Editing a minibinder against a bacterial DUF3786 protein

The target is a bacterial DUF3786 domain-containing protein, possibly just one domain of it. Its site is mostly helical, with aromatic and aliphatic side chains flanked by charged ones and a loop alongside.

Target sequence: MSHDSEIFEKYYNDYCNRIAEIDFALIKDKIGVEHDGDQMVIRFFSSDYIISGKGISDASGRRPDYMICVILAKYILLCPDQFHRYTEWVSFKDFKRTSHFTNVNYFSSDTEQVILKHFSGKLDDLADASEKMGGFRPEVDMAYDLSMQFDVLPRISLLLLFNDSDEEFPAQCTVLFQKHAEYYLDPESLAMTSAILAKRLQETSQDF

Starting binder, 72 residues: EEDEEEFEEEFEEAAEFIEEMAEEGDEDALEDAINFLAFMKVILEINPFAGSERLEDKFEEVYQPAEDILLQ

The two are predicted to dock like this:
Amino acid sequence: MSHDSEIFEKYYNDYCNRIAEIDFALIKDKIGVEHDGDQMVIRFFSSDYIISGKGISDASGRRPDYMICVILAKYILLCPDQFHRYTEWVSFKDFKRTSHFTNVNYFSSDTEQVILKHFSGKLDDLADASEKMGGFRPEVDMAYDLSMQFDVLPRISLLLLFNDSDEEFPAQCTVLFQKHAEYYLDPESLAMTSAILAKRLQETSQDF
Amino acid sequence: EEDEEEFEEEFEEAAEFIEEMAEEGDEDALEDAINFLAFMKVILEINPFAGSERLEDKFEEVYQPAEDILLQ
Repeated sequence: MSHDSEIFEKYYNDYCNRIAEIDFALIKDKIGVEHDGDQMVIRFFSSDYIISGKGISDASGRRPDYMICVILAKYILLCPDQFHRYTEWVSFKDFKRTSHFTNVNYFSSDTEQVILKHFSGKLDDLADASEKMGGFRPEVDMAYDLSMQFDVLPRISLLLLFNDSDEEFPAQCTVLFQKHAEYYLDPESLAMTSAILAKRLQETSQDF
Repeated sequence: EEDEEEFEEEFEEAAEFIEEMAEEGDEDALEDAINFLAFMKVILEINPFAGSERLEDKFEEVYQPAEDILLQ
């Protein structure tokens, strides 16, 4: 559909123009990234992306999907004034900031249900897909059938908690965010990170 | 049961928000609305009903007014 690319191209260029005004040396430590002159390298999930006012590209030099471009741009543009770090993991509904779009506040729950529907009865597939995406077991024992941490952005991690079904209970899936994540991304982009987690888990498992 | 009607209601709410923000001329809100529609596209891709002609038609109904506004 040609209209998708035209609108997204307009906003992509607007993001690049706003990024061109940013002095990367002033923000790099706050958002936990490296820069090389007028370029910044940001890891998203397990892949590096190169960002400048001239464009956003993956390691092969290709522009990523629009929503990845938005997340990367927002992470740069919304850079907080101060470093924030908390040890707590929270549900999306526990964040103080909310979206103007009421439906965004529910979509984190919807992405948990997508993971449940795809992976119920398939715990090993979920574990394998998680590891292929760069997920790792957290240091603290969470007492779940599967606990996997994903470093989505340098200052933002997600925690996937999954119990498979048994004779008494259906499967359960929870996706938690680091409590400080709301200081580094707007609510829409944060919700999108959990949707991308669910999407990529599904795509990765389909290769098995 | 995952309900196509629930997703259609979400698209209808997005369409109402876009119309409201266009009437107010709020460019930041329109940027947020476009990113919300891109987010909804991702949700449709991971939904077990992915490829539903009904849901795809509803998404296009919402998207077309936003495109018209943003390209004037």

The binder's second helix makes most of the contacts, running from target Y11 and Y15 past Y66 and F107 to K199. Its first helix meets target H100, F101 and N103, and its third lies against the target's N-terminal end. All structures and binding outcomes here are predictions from a modelled interface, not measurements. Each mutant is built on and compared with the reference, the best design so far.

1. The D32E, V42F, L70I mutant is predicted to bind more tightly than the starting design and becomes the reference. In helix 2, binder D32 pairs with target K74, whereas the longer E32 hydrogen-bonds to the target loop at S99 and H100. F42 keeps valine's contact with target M67 and reaches A195, I196 and K199, while position 70 shifts from target I7 to K10. Longer reach at 32 and 42 may help, though neither edit is isolated.

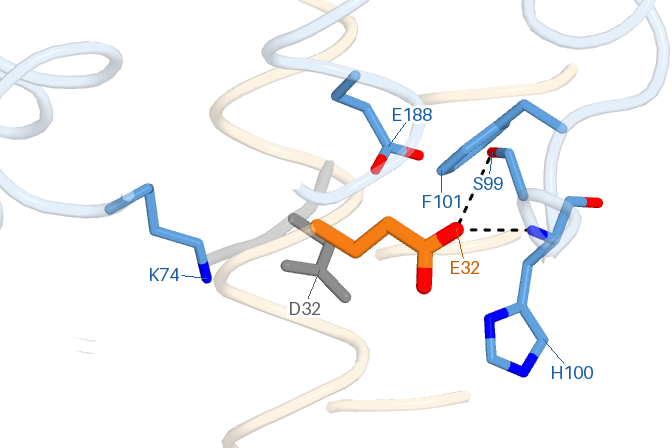
D32E beside target K74, S99, H100, F101 and E188, with the old side chain gray, the new one orange and target residues blue. These views use one predicted model apiece and draw its polar contacts as dashes; the description keeps to bonds found in a majority of the models.

2. With F39Y and E45D in place, the modelled binder holds the target about as well, so the reference stays. Y39 keeps phenylalanine's contacts with target F107, A191 and M192 and adds A195. The shorter D45 loses the salt bridge to target K199. These effects may be small, or may cancel.

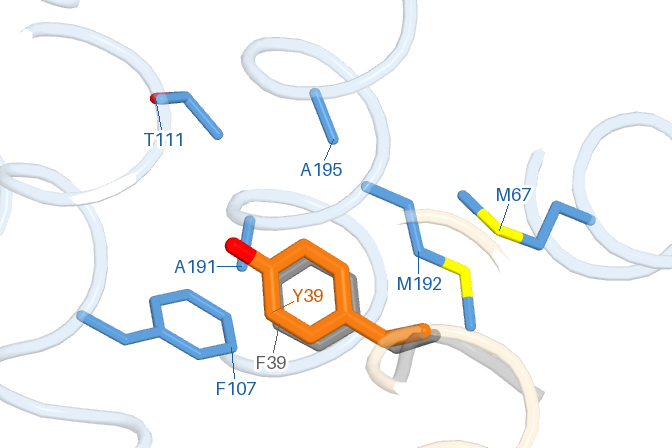
F39Y among target F107, A191, M192 and A195.

3. If E16D, N47D and F49D are introduced, binding is expected to stay about the same, and they are set aside. Binder position 16 remains off the interface. In the binder's loop, both new aspartates pair with target K117, but D47 also approaches the like-charged target D110 and loses a backbone hydrogen bond to Q202, perhaps offsetting the gain.

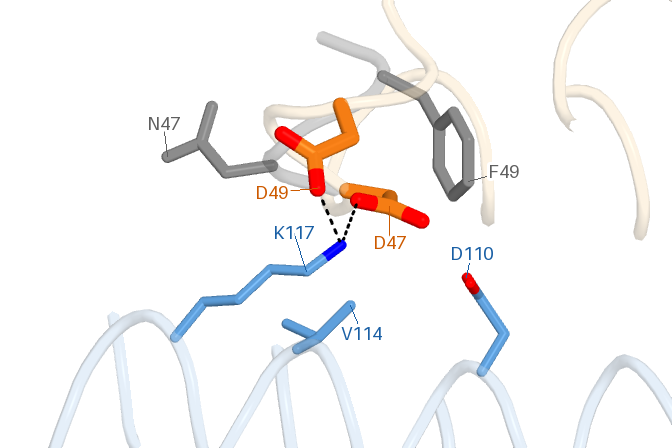
N47D and F49D near target D110, V114 and K117, with the old binder laid onto the new pose.

4. Following L30F and F39M, predicted binding is reduced. Either side chain at 30 only grazes target Y11. M39 still meets target F107 and M192, exchanging A191 for E188, while binder F42 loses target M67. Either edit could be responsible.

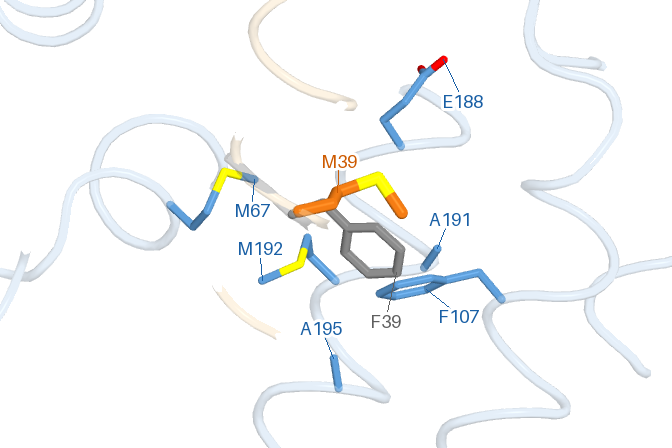
F39M with target F107, E188, A191 and M192.

5. The A33L, E45L, I70T mutant is predicted to bind far less tightly than the reference. L33 rests on target F101, as alanine does. L45 gives up the salt bridge to target K199 and finds no new partner, and T70 moves from target K10 to I7 and Y11. A polar threonine may suit those neighbours poorly, but the loss cannot be pinned on one edit.

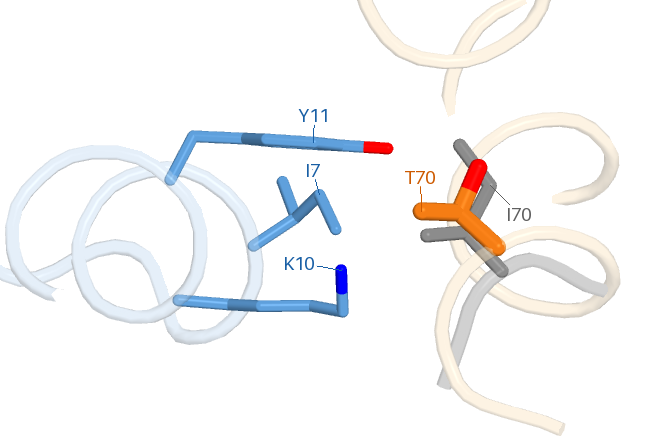
I70T with target I7, K10 and Y11.

6. With F36L and I70F in place, computed binding is about the same, and neither is kept. L36 retains target F101, trades N103 and V104 for F107, and gains a backbone hydrogen bond to E188. Position 70 exchanges packing on target K10 for a backbone hydrogen bond. In this pairing, the ring at 36 seems dispensable.

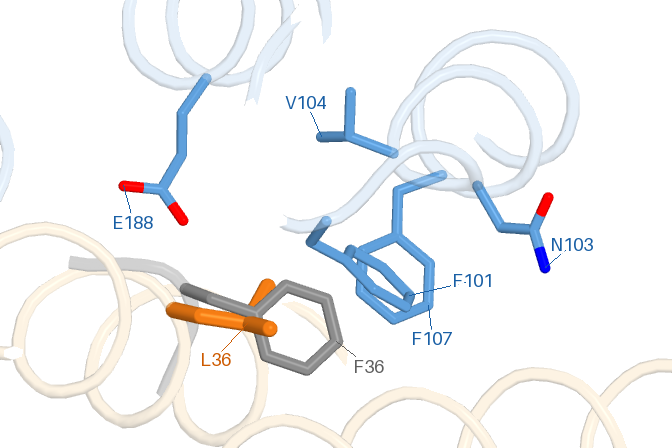
F36L among target F101, N103, V104, F107 and E188.

7. If L30Y and F42L are introduced, binding is expected to weaken. Y30, like leucine, hardly reaches target Y11. Where F42 spans target M67, I196, K199 and A195, L42 holds only the last. Leucine probably underfills this patch, although the ring at 30 may also cost something.

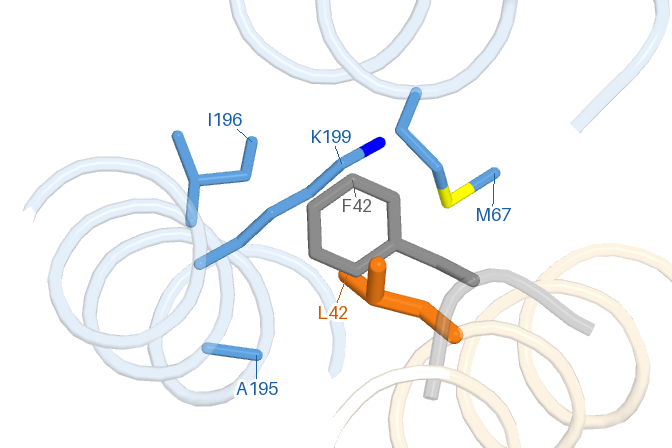
F42L with target M67, A195, I196 and K199.

8. Following E31W and E67Y, modelled binding is reduced. W31 still lies on target Y11 and Y15 but cannot make glutamate's salt bridges to R18 and K74, and binder E32 leaves target H100 for K74. Y67 packs against target H3, E6 and I7 and removes a like-charge pairing. The disturbed polar network around position 31 is a plausible cause.

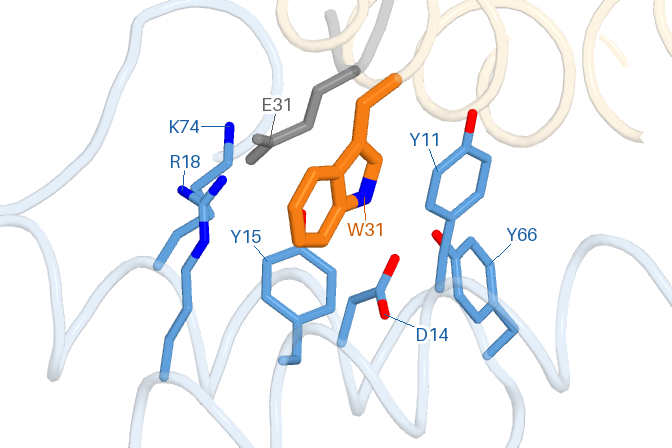
E31W with target Y11, D14, Y15, R18 and K74.

9. The A66P, E67Q mutant is predicted to bind far less tightly than the reference. Binder A66 brushes target I7, and E67 packs there while hydrogen-bonding to the backbone of target E6; neither replacement holds a steady contact. Binder Y63, I70 and L71 lose contacts too. Proline, lacking an amide hydrogen, probably distorts helix 3.

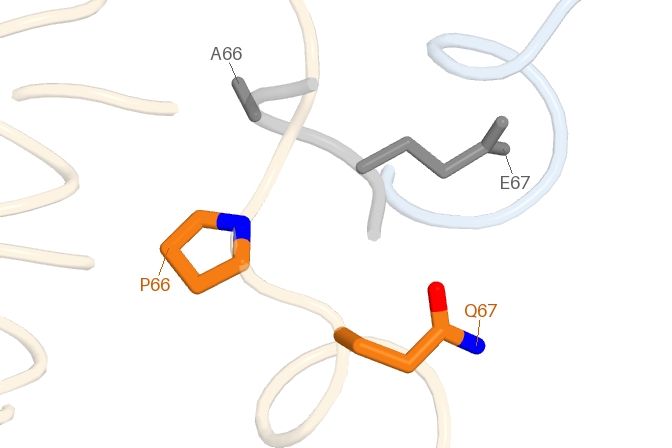
A66P and E67Q, with the old binder laid onto the new pose.

10. With A33L and S52N in place, the binder is predicted to hold the target less well. Position 33 touches target F101 either way, and loop position 52 has no lasting partner. Binder L71 loses target K10, but the contacts offer no clear explanation.

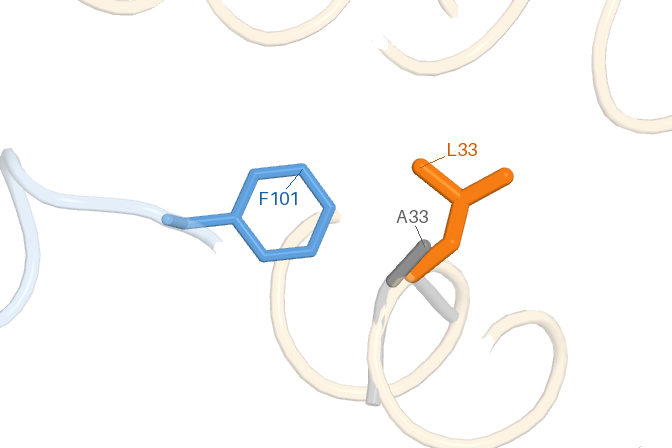
A33L beside target F101.

11. If I43F, N47T and L71R are introduced, binding is expected to stay about the same, leaving the reference in place. F43 adds target D110 to its F107 contact, though binder F39 loses F107. T47 drops the backbone hydrogen bond to target Q202, and R71 trades packing on target E6 and K10 for a salt bridge to E6. Gains and losses appear to balance.

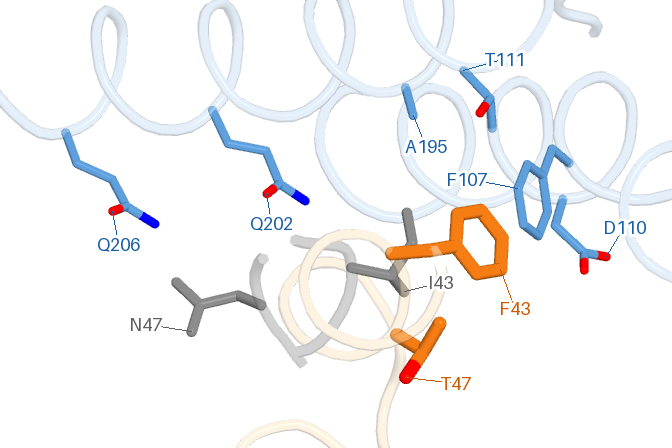
I43F and N47T with target F107, D110 and Q202.

12. Following F49D and Y63M, predicted binding is enhanced, and this mutant becomes the reference. D49 pairs with target K117, where phenylalanine has no steady partner. M63 keeps target F8 while releasing S5 and I7, and binder N35 gains packing on target Y66. The same salt bridge accompanies no net gain in mutant 3, so either its context matters or M63 contributes.

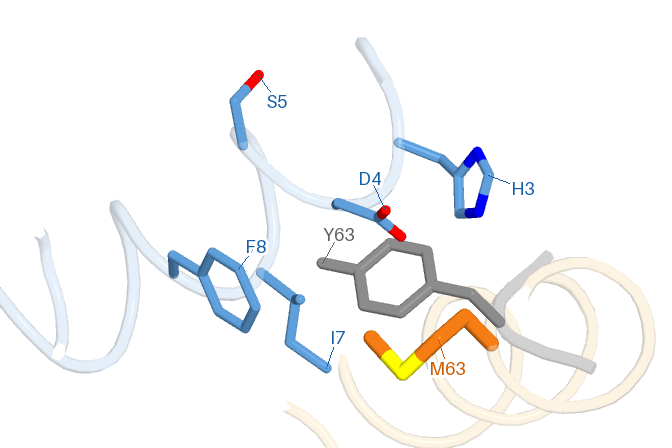
Y63M with target S5, I7 and F8.

13. The E6R, F39S mutant is predicted to bind more tightly than the reference and replaces it. In helix 1, glutamate at 6 scarcely reaches target N103; arginine hydrogen-bonds to it, lies against Y106 and pairs with D110. S39 loses target A191 but keeps F107 and M192, and hydrogen-bonds to E188. Each edit gives a target carboxylate a partner, which may explain their joint benefit.

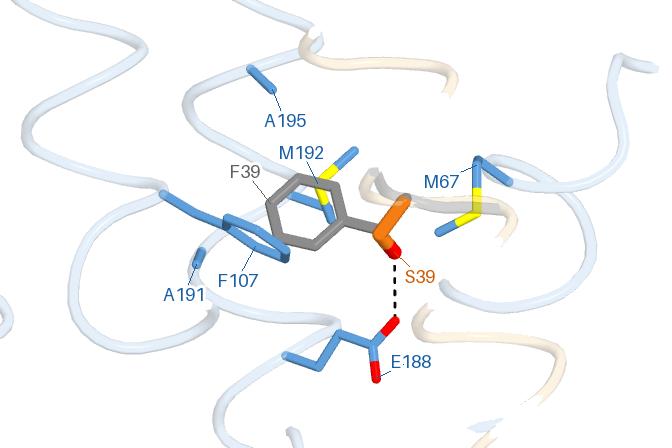
F39S among target F107, E188, A191 and M192.

14. With F7Q and A38L in place, modelled binding is weaker. Binder position 7 loses its glancing contact with target N103 and D110. L38 meets the same target F8 and Y66 as alanine, but binder I34 loses F8 and N35 loses its hydrogen bond to Y66, which suggests crowding.

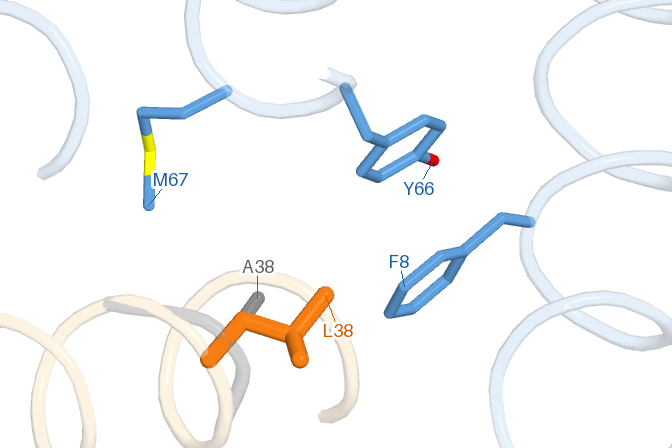
A38L with target F8, Y66 and M67.

15. If N35M, A38L and L71N are introduced, binding is expected to weaken. M35 keeps target V70 but forfeits asparagine's hydrogen bonds to Y15 and Y66. L38 again finds no new partner, and N71 largely withdraws from target E6, I7 and K10. Both the polar and the packing losses may count.

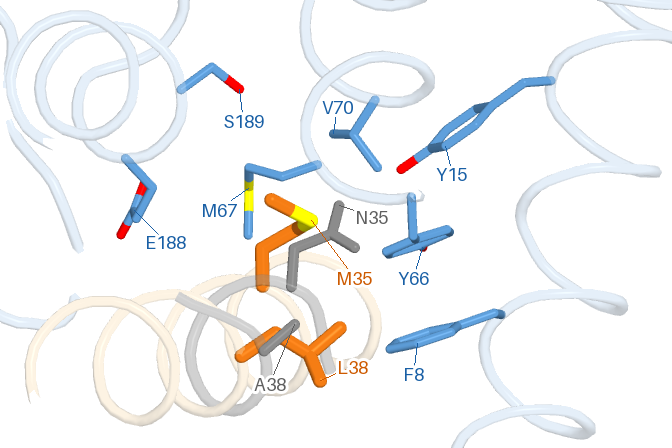
N35M and A38L with target F8, Y15, Y66 and V70.

16. Following L30F and E31D, computed binding is reduced. F30 again only skims target Y11. D31 keeps target Y11, Y15 and K74 but loses the salt bridge to R18. Glutamate's length therefore seems useful, though L30F also appears in mutant 4 and may share the blame.

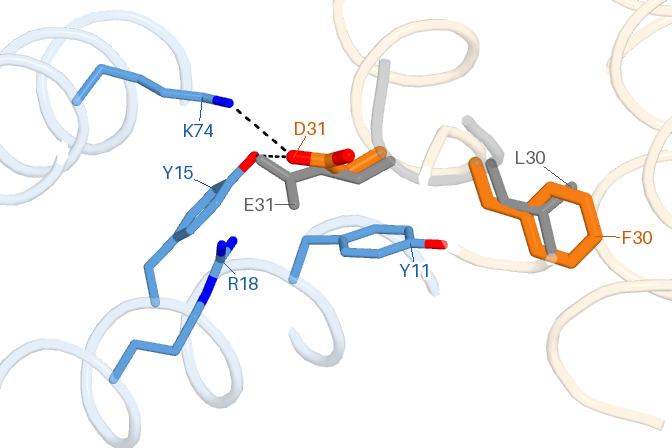
E31D and L30F with target Y11, Y15, R18 and K74.

The best design is mutant 13, which carries E6R, D32E, F39S, V42F, F49D, Y63M and L70I. It is predicted to bind far better than the start, with a confidently modelled interface.

Final sequence: EEDEERFEEEFEEAAEFIEEMAEEGDEDALEEAINFLASMKFILEINPDAGSERLEDKFEEVMQPAEDIILQ

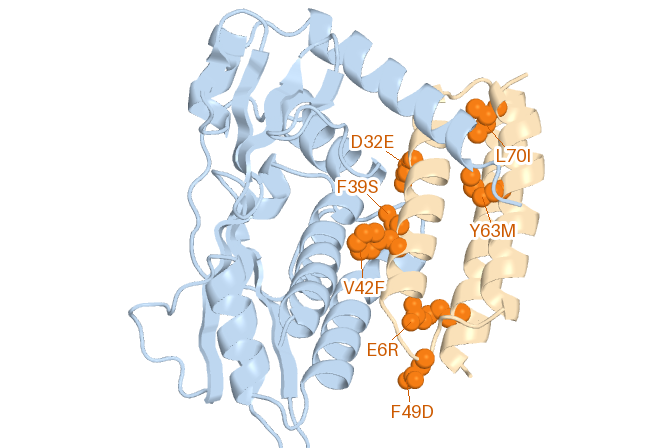
The final complex, with the target pale blue, the binder pale orange and side chains that differ from the start as orange spheres.

The predictions favor a second helix that combines polar anchors with fitted hydrophobic packing. They prefer glutamate at binder 31 for target R18 and K74, glutamate at 32 for the S99–H100 loop, and asparagine at 35 for Y15 and Y66. Packing comes from isoleucine at 34, a hydrophobic residue at 36, a small alanine at 38 and a phenylalanine at 42 that spans target M67 to K199. Serine at binder 39 and arginine at 6 complement target E188 and D110, and aspartate at 49 meets K117. An unbroken third helix, hydrophobic at 63, 70 and 71, covers the target's N-terminal end.

The predictions disfavor proline at binder 66, aromatics at 30, leucine at 33, 38 or 42, the pair of leucine at 45 and threonine at 70, and any loss of the polar contacts at 31 and 35. Because every mutant combines edits, each of these preferences remains an inference.